# Substitutions in a minibinder against UPF0178 protein HMPREF0983_01470

The target is the UPF0178 protein HMPREF0983_01470 from Bacillota.

Target sequence: MPDIYIDADGCPVIEETLQAAEAFGFPVILVCDTSHAFAPENASVLMADKGKDSTDFLLLSHVKKGDLVVTQDYGLAALVLSKQGYAISCNGIPYTTDNINRLLTMRHVSSMERKHKMYGSHAKKRTQQDNERFLDGLYALCEQLKSKEL

Starting binder: DRVEELLLEIAKYLLEEDLEAARRVARELYNVLRARGGPYQAEVTRRDPEGIATFALYFMPDTGILIRNKRDGAVYRYENGELRVVAEPKRRRQ

Modelled complex:
């Protein structure tokens, strides 16, 4: 039975993930480096000490083969895949080795472009449709995990 | 497609809040999907006075059926002859 880990700091889909996990009967672990007042009854919390134990190290030390990680961090996703886990973006796109390689290349280019176009702290706004796309992707992946016993 | 016809019928009853009727159709849908074997996913669309609602089906051969109303977020689980609400509908602001 896979556990679902959420890279919780800055994650816009914690509640959506909790709903899907409950529907499929998967345990959820929130991993963060700050205190979460949220503390839902359906999830455990793993808290990292800032500066010493990164959330990445803490999460990876617990993730097992077949577990699922929700994260926007391509580097973390790559490490989860190397442990034969699964990873999904907050937009509902499962990470693969192929798409991670493309995303890491594009991240370098986008970082350079942002330095020259900096204005306001407005990242792209997340919409309700983005949350629905995440749920579509997460439900589809969870169905595959539940139907497969690998 | 028989599976889609049954899912459309379940969606109708769910929109009407008739869980018992939805359960009976879900039993037939489960039996059809069991006989086919293997996982299955599908979507259907129904209209009601509030507009268009899309229902997603997730079949897990050893567990049961999940049905999600993508309009209001409600999730229904058919398992062991019972249909239960496992996520309540959300009230939409816009």
């Amino acid at each position: 039975m896979p556990d679902i880990y959420i890279d919780a700091d800055g994650c816009p889909v914690i509640e959506e993930t909790l709903q899907a996990a409950e529907a499929f009967g998967f345990p959820v672990i929130l991993v963060c480096d700050t205190s979460h007042a949220f503390a839902p009854e359906n999830a455990s919390v793993l808290m990292a000490d800032k500066g010493k134990d990164s959330t990445d190290f803490l999460l990876l030390s617990h993730v097992k083969k077949g577990d699922l990680v929700v994260t926007q961090d391509y580097g973390l996703a790559a490490l989860v895949l190397s442990k034969q886990g699964y990873a999904i973006s907050c937009n509902g796109i499962p990470y693969t080795t192929d798409n991670i390689n493309r995303l890491l290349t594009m991240r370098h280019v986008s970082s350079m472009e942002r330095k020259h176009k900096m204005y306001g702290s407005h990242a792209k706004k997340r919409t309700q449709q983005d949350n629905e796309r995440f749920l579509d992707g997460l439900y589809a992946l969870c169905e595959q995990l539940k139907s497969k016993e690998l | 497609d028989r599976v889609e016809e049954l899912l459309l019928e379940i969606a109708k009853y769910l929109l009407e809040e008739d869980l018992e009727a939805a359960r009976r159709v879900a039993r037939e849908l489960y039996n059809v999907l069991r006989a086919r074997g293997g996982p299955y996913q599908a979507e259907v669309t129904r209209r009601d006075p509030e507009g268009i609602a899309t229902f997603a089906l997730y079949f897990m051969p050893d567990t049961g059926i999940l049905i999600r109303n993508k309009r209001d977020g409600a999730v229904y689980r058919y398992e062991n002859g019972e249909l239960r609400v496992v996520a309540e509908p959300k009230r939409r602001r816009q």

All structures and effects described here were computed, and none was confirmed by experiment.

## 1. Glu16→Arg/Ile65→Phe/Ala87→Arg

Glu16→Arg/Ile65→Phe/Ala87→Arg greatly improved predicted binding over the starting binder. Binder positions 16 and 65 made no steady target contact before or after. On the fifth strand, Ala87 had only grazed target Gln19, whereas the longer arginine packed against it, and binder Met60 also gained contact with target Glu143. The added reach may have helped, though its effect was not isolated. This candidate became the baseline.

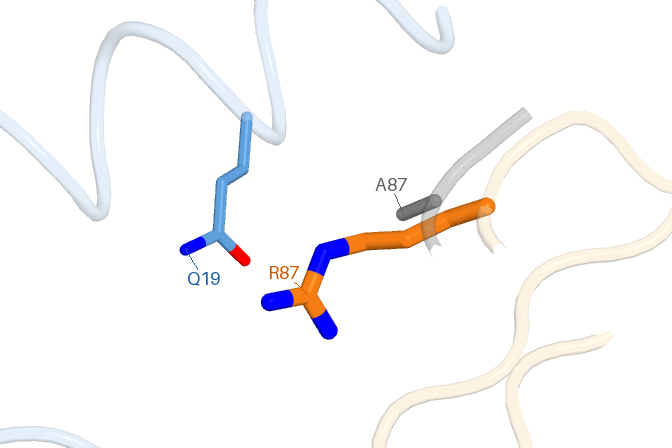
Ala87→Arg beside target Gln19, with the old side chain gray, the new one orange and target residues blue. Dashes in these pictures mark polar contacts in a single prediction; a bond that most other predictions lack is treated as absent in the text.

## 2. Arg34→Lys/Met60→Gln

With Arg34→Lys/Met60→Gln, the candidate was predicted to bind better. Helix position 34 stayed clear of the target. In a binder loop, Met60 had touched target Phe24, Glu143 and Lys146, while glutamine lay against Glu143, Gln144 and Ser147, a polar patch that may suit its amide.

The pose shifted. Binder Tyr58 gained a hydrogen bond to target Asp136 and binder Thr63 one to target Glu143, while binder Pro39 and Gln41 lost contacts. Both substitutions were carried forward, with neither credited alone.

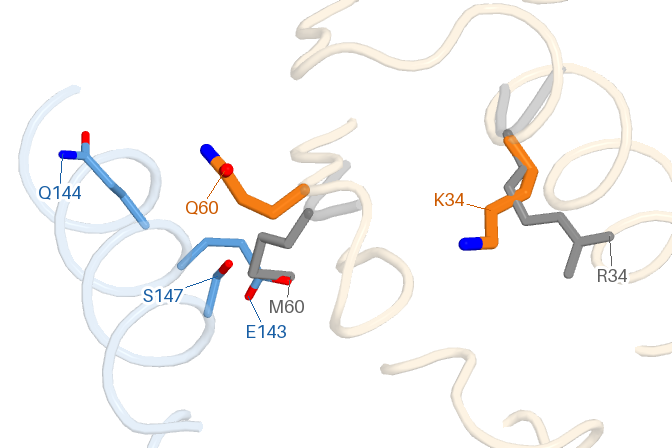
Met60→Gln and Arg34→Lys with target Glu143, Gln144 and Ser147, the old binder laid onto the new pose.

## 3. Arg68→Gln/Arg77→Gly

Arg68→Gln/Arg77→Gly sharply reduced predicted binding, leaving no reliable pose. On the binder's third strand, Arg68 had formed salt bridges with target Glu132 and Asp136 and rested on Tyr139. On the fourth, Arg77 had paired with target Glu143. Removing both positive charges from an acidic helical face probably explained the loss.

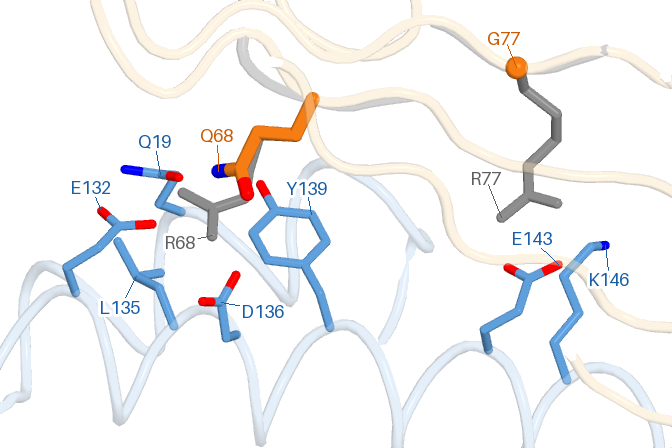
Arg68→Gln and Arg77→Gly laid onto the earlier pose, with target Gln19, Glu132, Leu135, Asp136, Tyr139, Glu143 and Lys146.

## 4. Val32→Ile/Lys70→Ser/Val75→Thr

The Val32→Ile/Lys70→Ser/Val75→Thr candidate was a much poorer predicted binder and could not be placed with confidence. Binder Val32 had made no steady target contact, but loop residue Lys70 had formed salt bridges with target Glu132 and Asp136, which serine cannot do. Threonine added a hydroxyl where binder Val75 had packed on target Tyr139. Either lost charge or added polarity could have contributed.

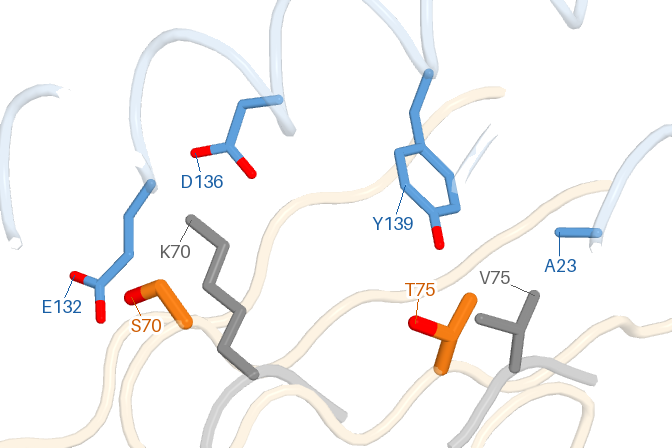
Lys70→Ser and Val75→Thr with target Ala23, Glu132, Asp136 and Tyr139.

## 5. Glu43→Lys/Arg68→Gln/Lys70→Tyr

Predicted binding fell steeply with Glu43→Lys/Arg68→Gln/Lys70→Tyr, and the pose became uncertain. Binder Glu43 had sat near the like-charged target Asp136, so lysine there could have relieved repulsion. Any such benefit was apparently outweighed by losing binder Arg68 and Lys70, the partners of target Glu132 and Asp136.

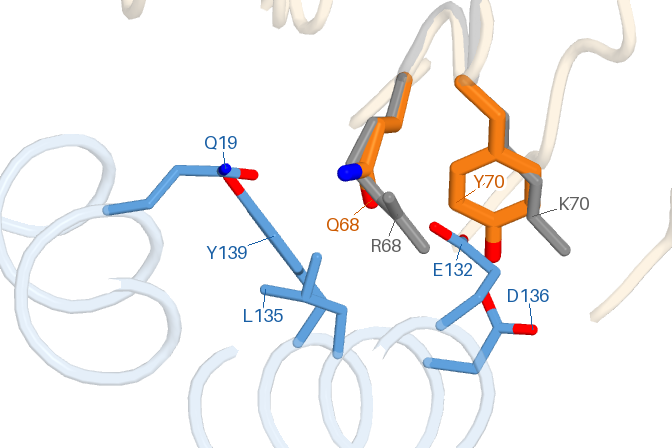
Arg68→Gln and Lys70→Tyr laid onto the earlier pose, with target Gln19, Glu132, Leu135, Asp136 and Tyr139.

## 6. Ala56→Ile/Leu66→Ala/Val86→Ile

Ala56→Ile/Leu66→Ala/Val86→Ile was predicted to bind far worse, with no dependable pose. On the binder's third strand, Leu66 had packed against target Phe24 and Tyr139, and alanine probably left a hydrophobic gap. Binder Ala56 and Val86 had only brushed target Asp136 and Ala23, respectively, so larger side chains there may also have caused crowding.

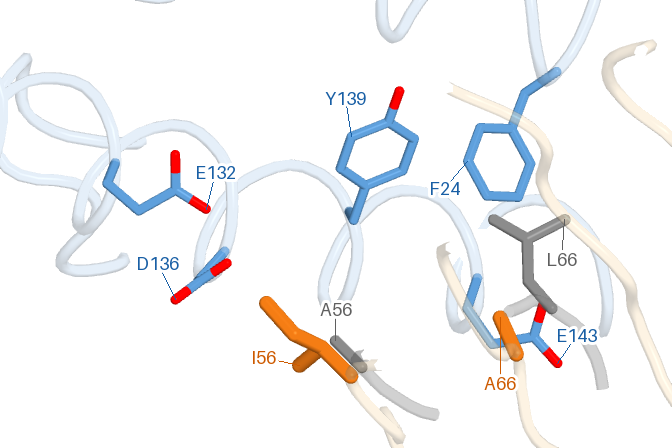
Leu66→Ala and Ala56→Ile with target Phe24, Glu132, Asp136, Tyr139 and Glu143.

## 7. Glu82→Arg

Glu82→Arg left predicted binding essentially unchanged. Neither side chain at this fifth-strand binder position steadily touched the target, so the reversed charge had no evident partner. The baseline kept its glutamate.

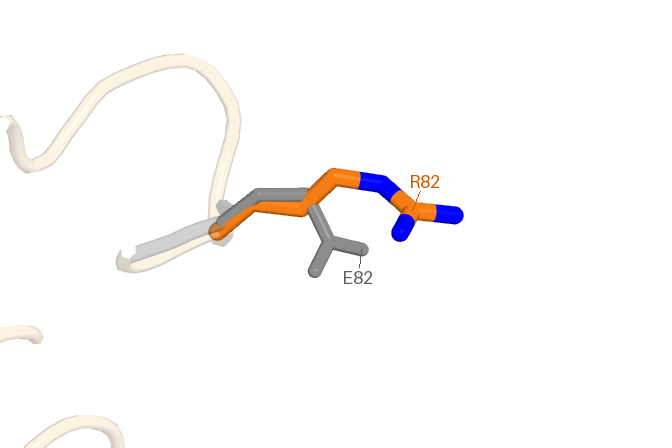
Glu82→Arg, with no target residue close enough to draw.

## 8. Gln60→Ala

Gln60→Ala produced a better predicted binder. Alanine gave up the contact with target Ser147 but still packed on Glu143 and Gln144. Binder Pro39 now met target Gln144, and binder Gln41 returned to target Ala140. The smaller side chain may have let the loop and its neighbors settle closer to the target helix. This candidate became the baseline.

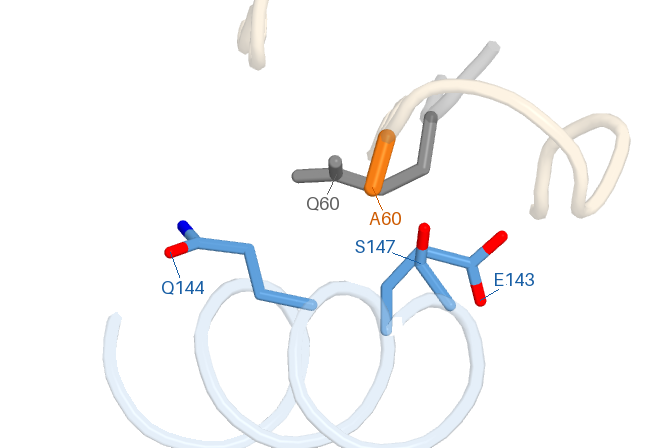
Gln60→Ala with target Glu143, Gln144 and Ser147.

## 9. Val75→Met

After Val75→Met, predicted binding was reduced. Methionine retained valine's contact with target Tyr139 and also reached Ala23, while binder Arg87 gained hydrogen bonds to target Tyr139 and the Gln19 backbone. These added contacts did not explain the decline, although a compact, rigid valine may simply fit this strand position better.

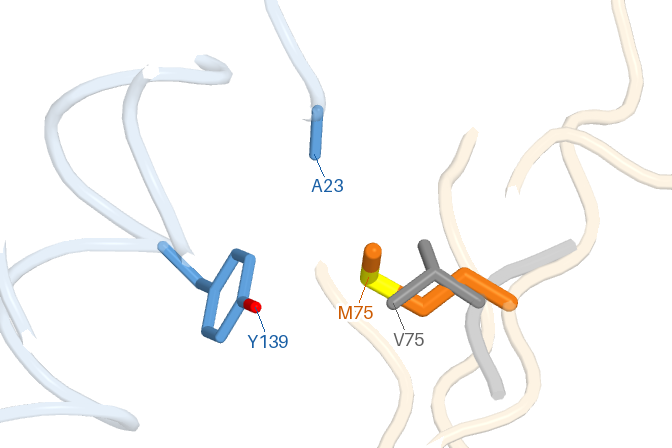
Val75→Met with target Ala23 and Tyr139.

## 10. Phe59→Leu/Arg87→Tyr

Phe59→Leu/Arg87→Tyr made a far poorer predicted binder, whose placement was unreliable. Binder Phe59 had made only glancing contact with target Glu143, while binder Arg87 had packed on target Gln19. A stiff ring may have fitted there less well than flexible arginine, but leucine could also have disturbed the binder's second strand.

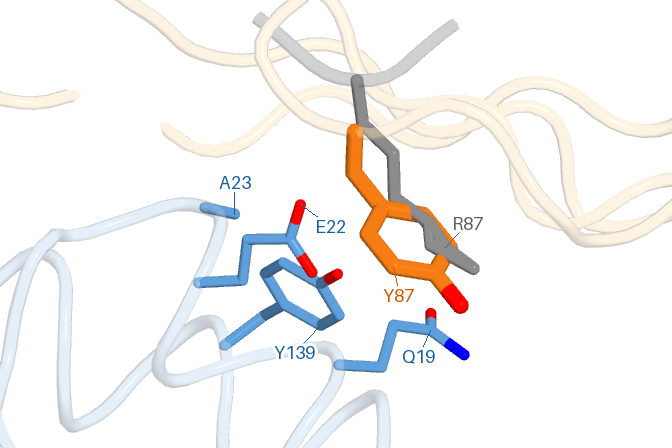
Arg87→Tyr with target Gln19, Glu22, Ala23 and Tyr139.

## 11. Pro49→Glu/Phe55→Tyr/Glu88→Arg

With Pro49→Glu/Phe55→Tyr/Glu88→Arg, predicted binding was about the same. None of these binder positions had steady target contact before or after. Binder Val86 gained packing on target Ala23 without clear benefit, and the substitutions were not kept.

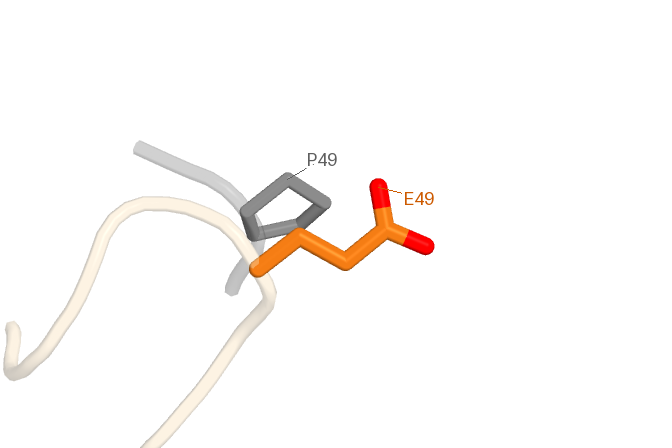
Pro49→Glu, with no target residue within drawing range.

## 12. Leu66→Ile

The Leu66→Ile candidate was predicted to bind worse. Isoleucine still touched target Phe24 and Tyr139, but the salt bridge between binder Glu79 and target Lys146 disappeared. Branching nearer the backbone may have altered how the sheet sat on the aromatic rings, suggesting that shape mattered here as well as hydrophobicity.

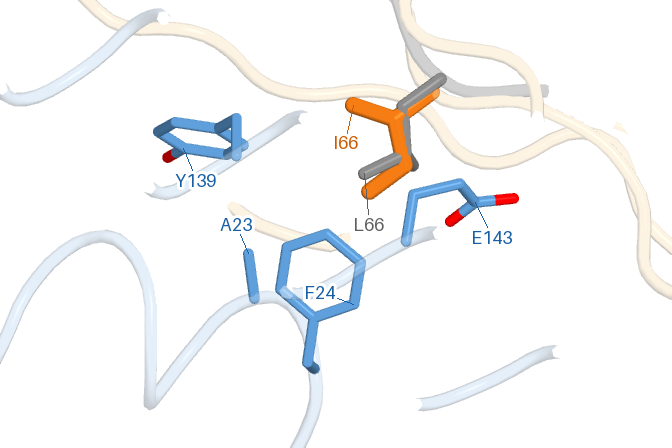
Leu66→Ile with target Ala23, Phe24, Tyr139 and Glu143.

## 13. Gln41→Glu

Gln41→Glu alone greatly reduced predicted binding and left the pose unresolved. On the binder's first strand, glutamine had packed on target Ala140. Glutamate is similar in size but negatively charged, and was probably repelled by target Asp136 and Glu143, about a helical turn to either side.

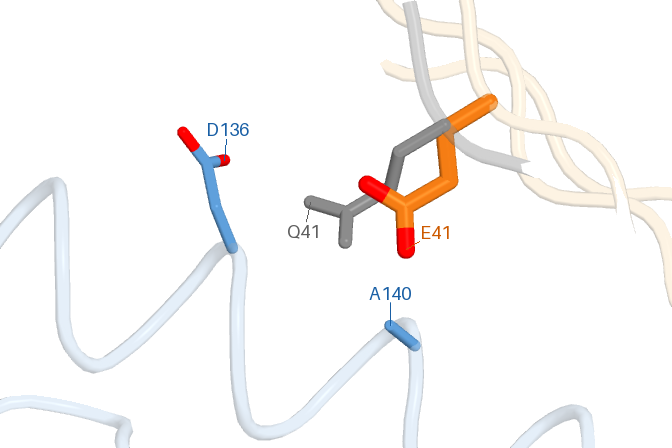
Gln41→Glu with target Asp136 and Ala140.

## 14. Ala60→Glu/Lys70→Ala/Arg77→Ile

Ala60→Glu/Lys70→Ala/Arg77→Ile was predicted to bind much worse, and no trustworthy pose emerged. Binder Ala60 had lain against target Glu143, an unpromising neighbor for another acid. The other substitutions removed the salt bridges from binder Lys70 to target Asp136 and from binder Arg77 to target Glu143. All three made the binder more negative, which likely suited this surface poorly.

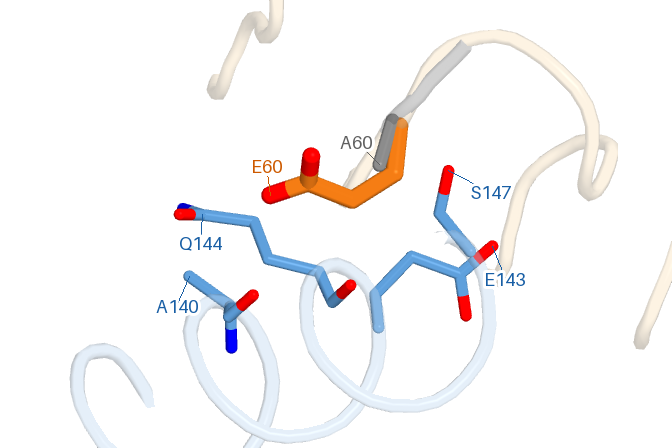
Ala60→Glu laid onto the earlier pose, with target Ala140, Glu143, Gln144 and Ser147.

## 15. Tyr58→Phe/Arg77→Asp

Tyr58→Phe/Arg77→Asp caused a large reduction in predicted binding, with no convincing pose. On the binder's second strand, Tyr58 had packed on target Asp136, Tyr139 and Ala140 and hydrogen-bonded to Asp136. Phenylalanine kept the ring but lacked the hydroxyl. Aspartate at binder position 77 might have eased repulsion from target Lys146, but it replaced the positive partner of target Glu143 with a like charge. Either change could have been responsible.

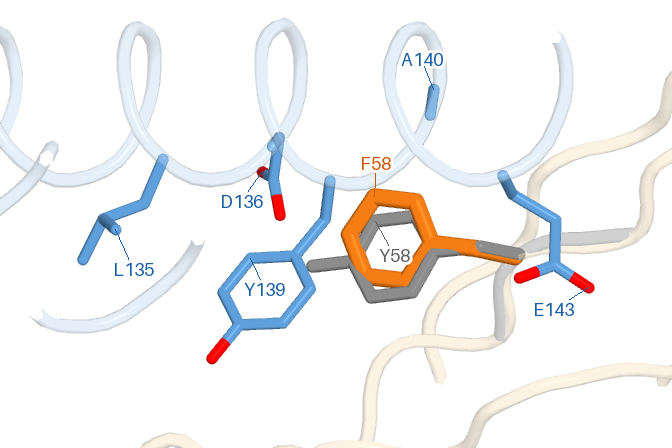
Tyr58→Phe laid onto the earlier pose, with target Leu135, Asp136, Tyr139, Ala140 and Glu143.

## 16. Arg47→Glu

Predicted binding was effectively unchanged by Arg47→Glu. This first-strand binder position had no steady target contact with either residue, suggesting that added negative charge mattered little away from the interface. The baseline stood.

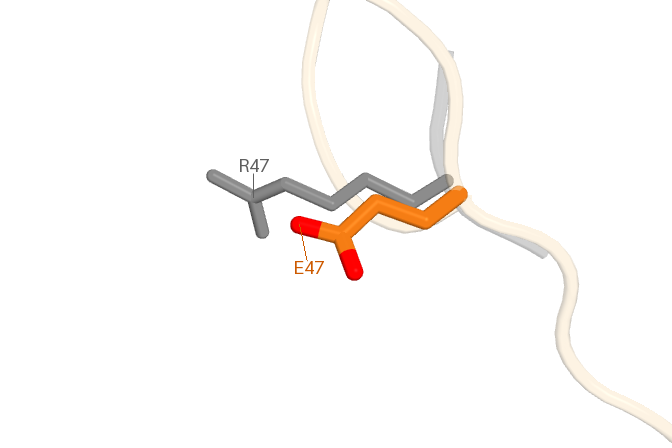
Arg47→Glu, with no target residue near enough to show.

## What the predictions favored

Candidate 8 was the best overall, a far better predicted binder than the start, with a confidently modelled interface. It carried Glu16→Arg/Arg34→Lys/Met60→Ala/Ile65→Phe/Ala87→Arg.

Final binder: DRVEELLLEIAKYLLREDLEAARRVARELYNVLKARGGPYQAEVTRRDPEGIATFALYFAPDTGFLIRNKRDGAVYRYENGELRVVREPKRRRQ

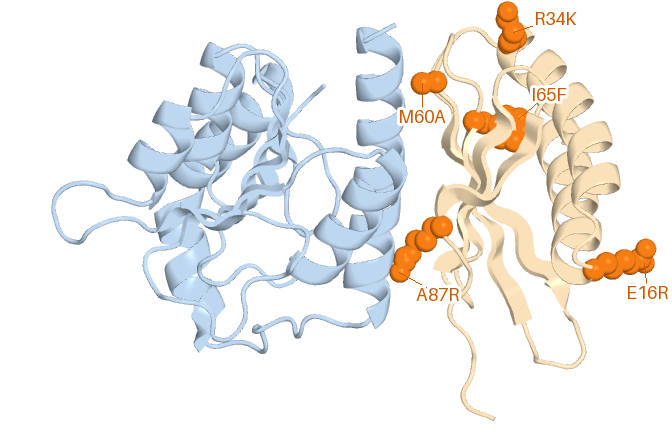
The final complex, with the target pale blue, the binder pale orange and side chains that differ from the start as orange spheres.

The predictions favored positive binder side chains along the target's acidic helix: Arg68 and Lys70 facing Glu132 and Asp136, and Arg77 facing Glu143. Every candidate that replaced any of them fared far worse, though always with other substitutions present. Binder Tyr58 and Thr63 added hydroxyls for hydrogen bonds to the same acidic face, and binder Glu79 paired with target Lys146.

Packing favored well-fitted nonpolar residues, with binder Leu66 against target Phe24 and Tyr139, and binder Val75 against Tyr139. The best design also had a small alanine at binder position 60, a neutral glutamine at 41 and a long arginine at 87 reaching target Gln19.

The predictions argued against adding acids near the target's acidic face, stripping away its positive partners, or reshaping the hydrophobic contacts, even conservatively. Charge reversals away from the interface offered little.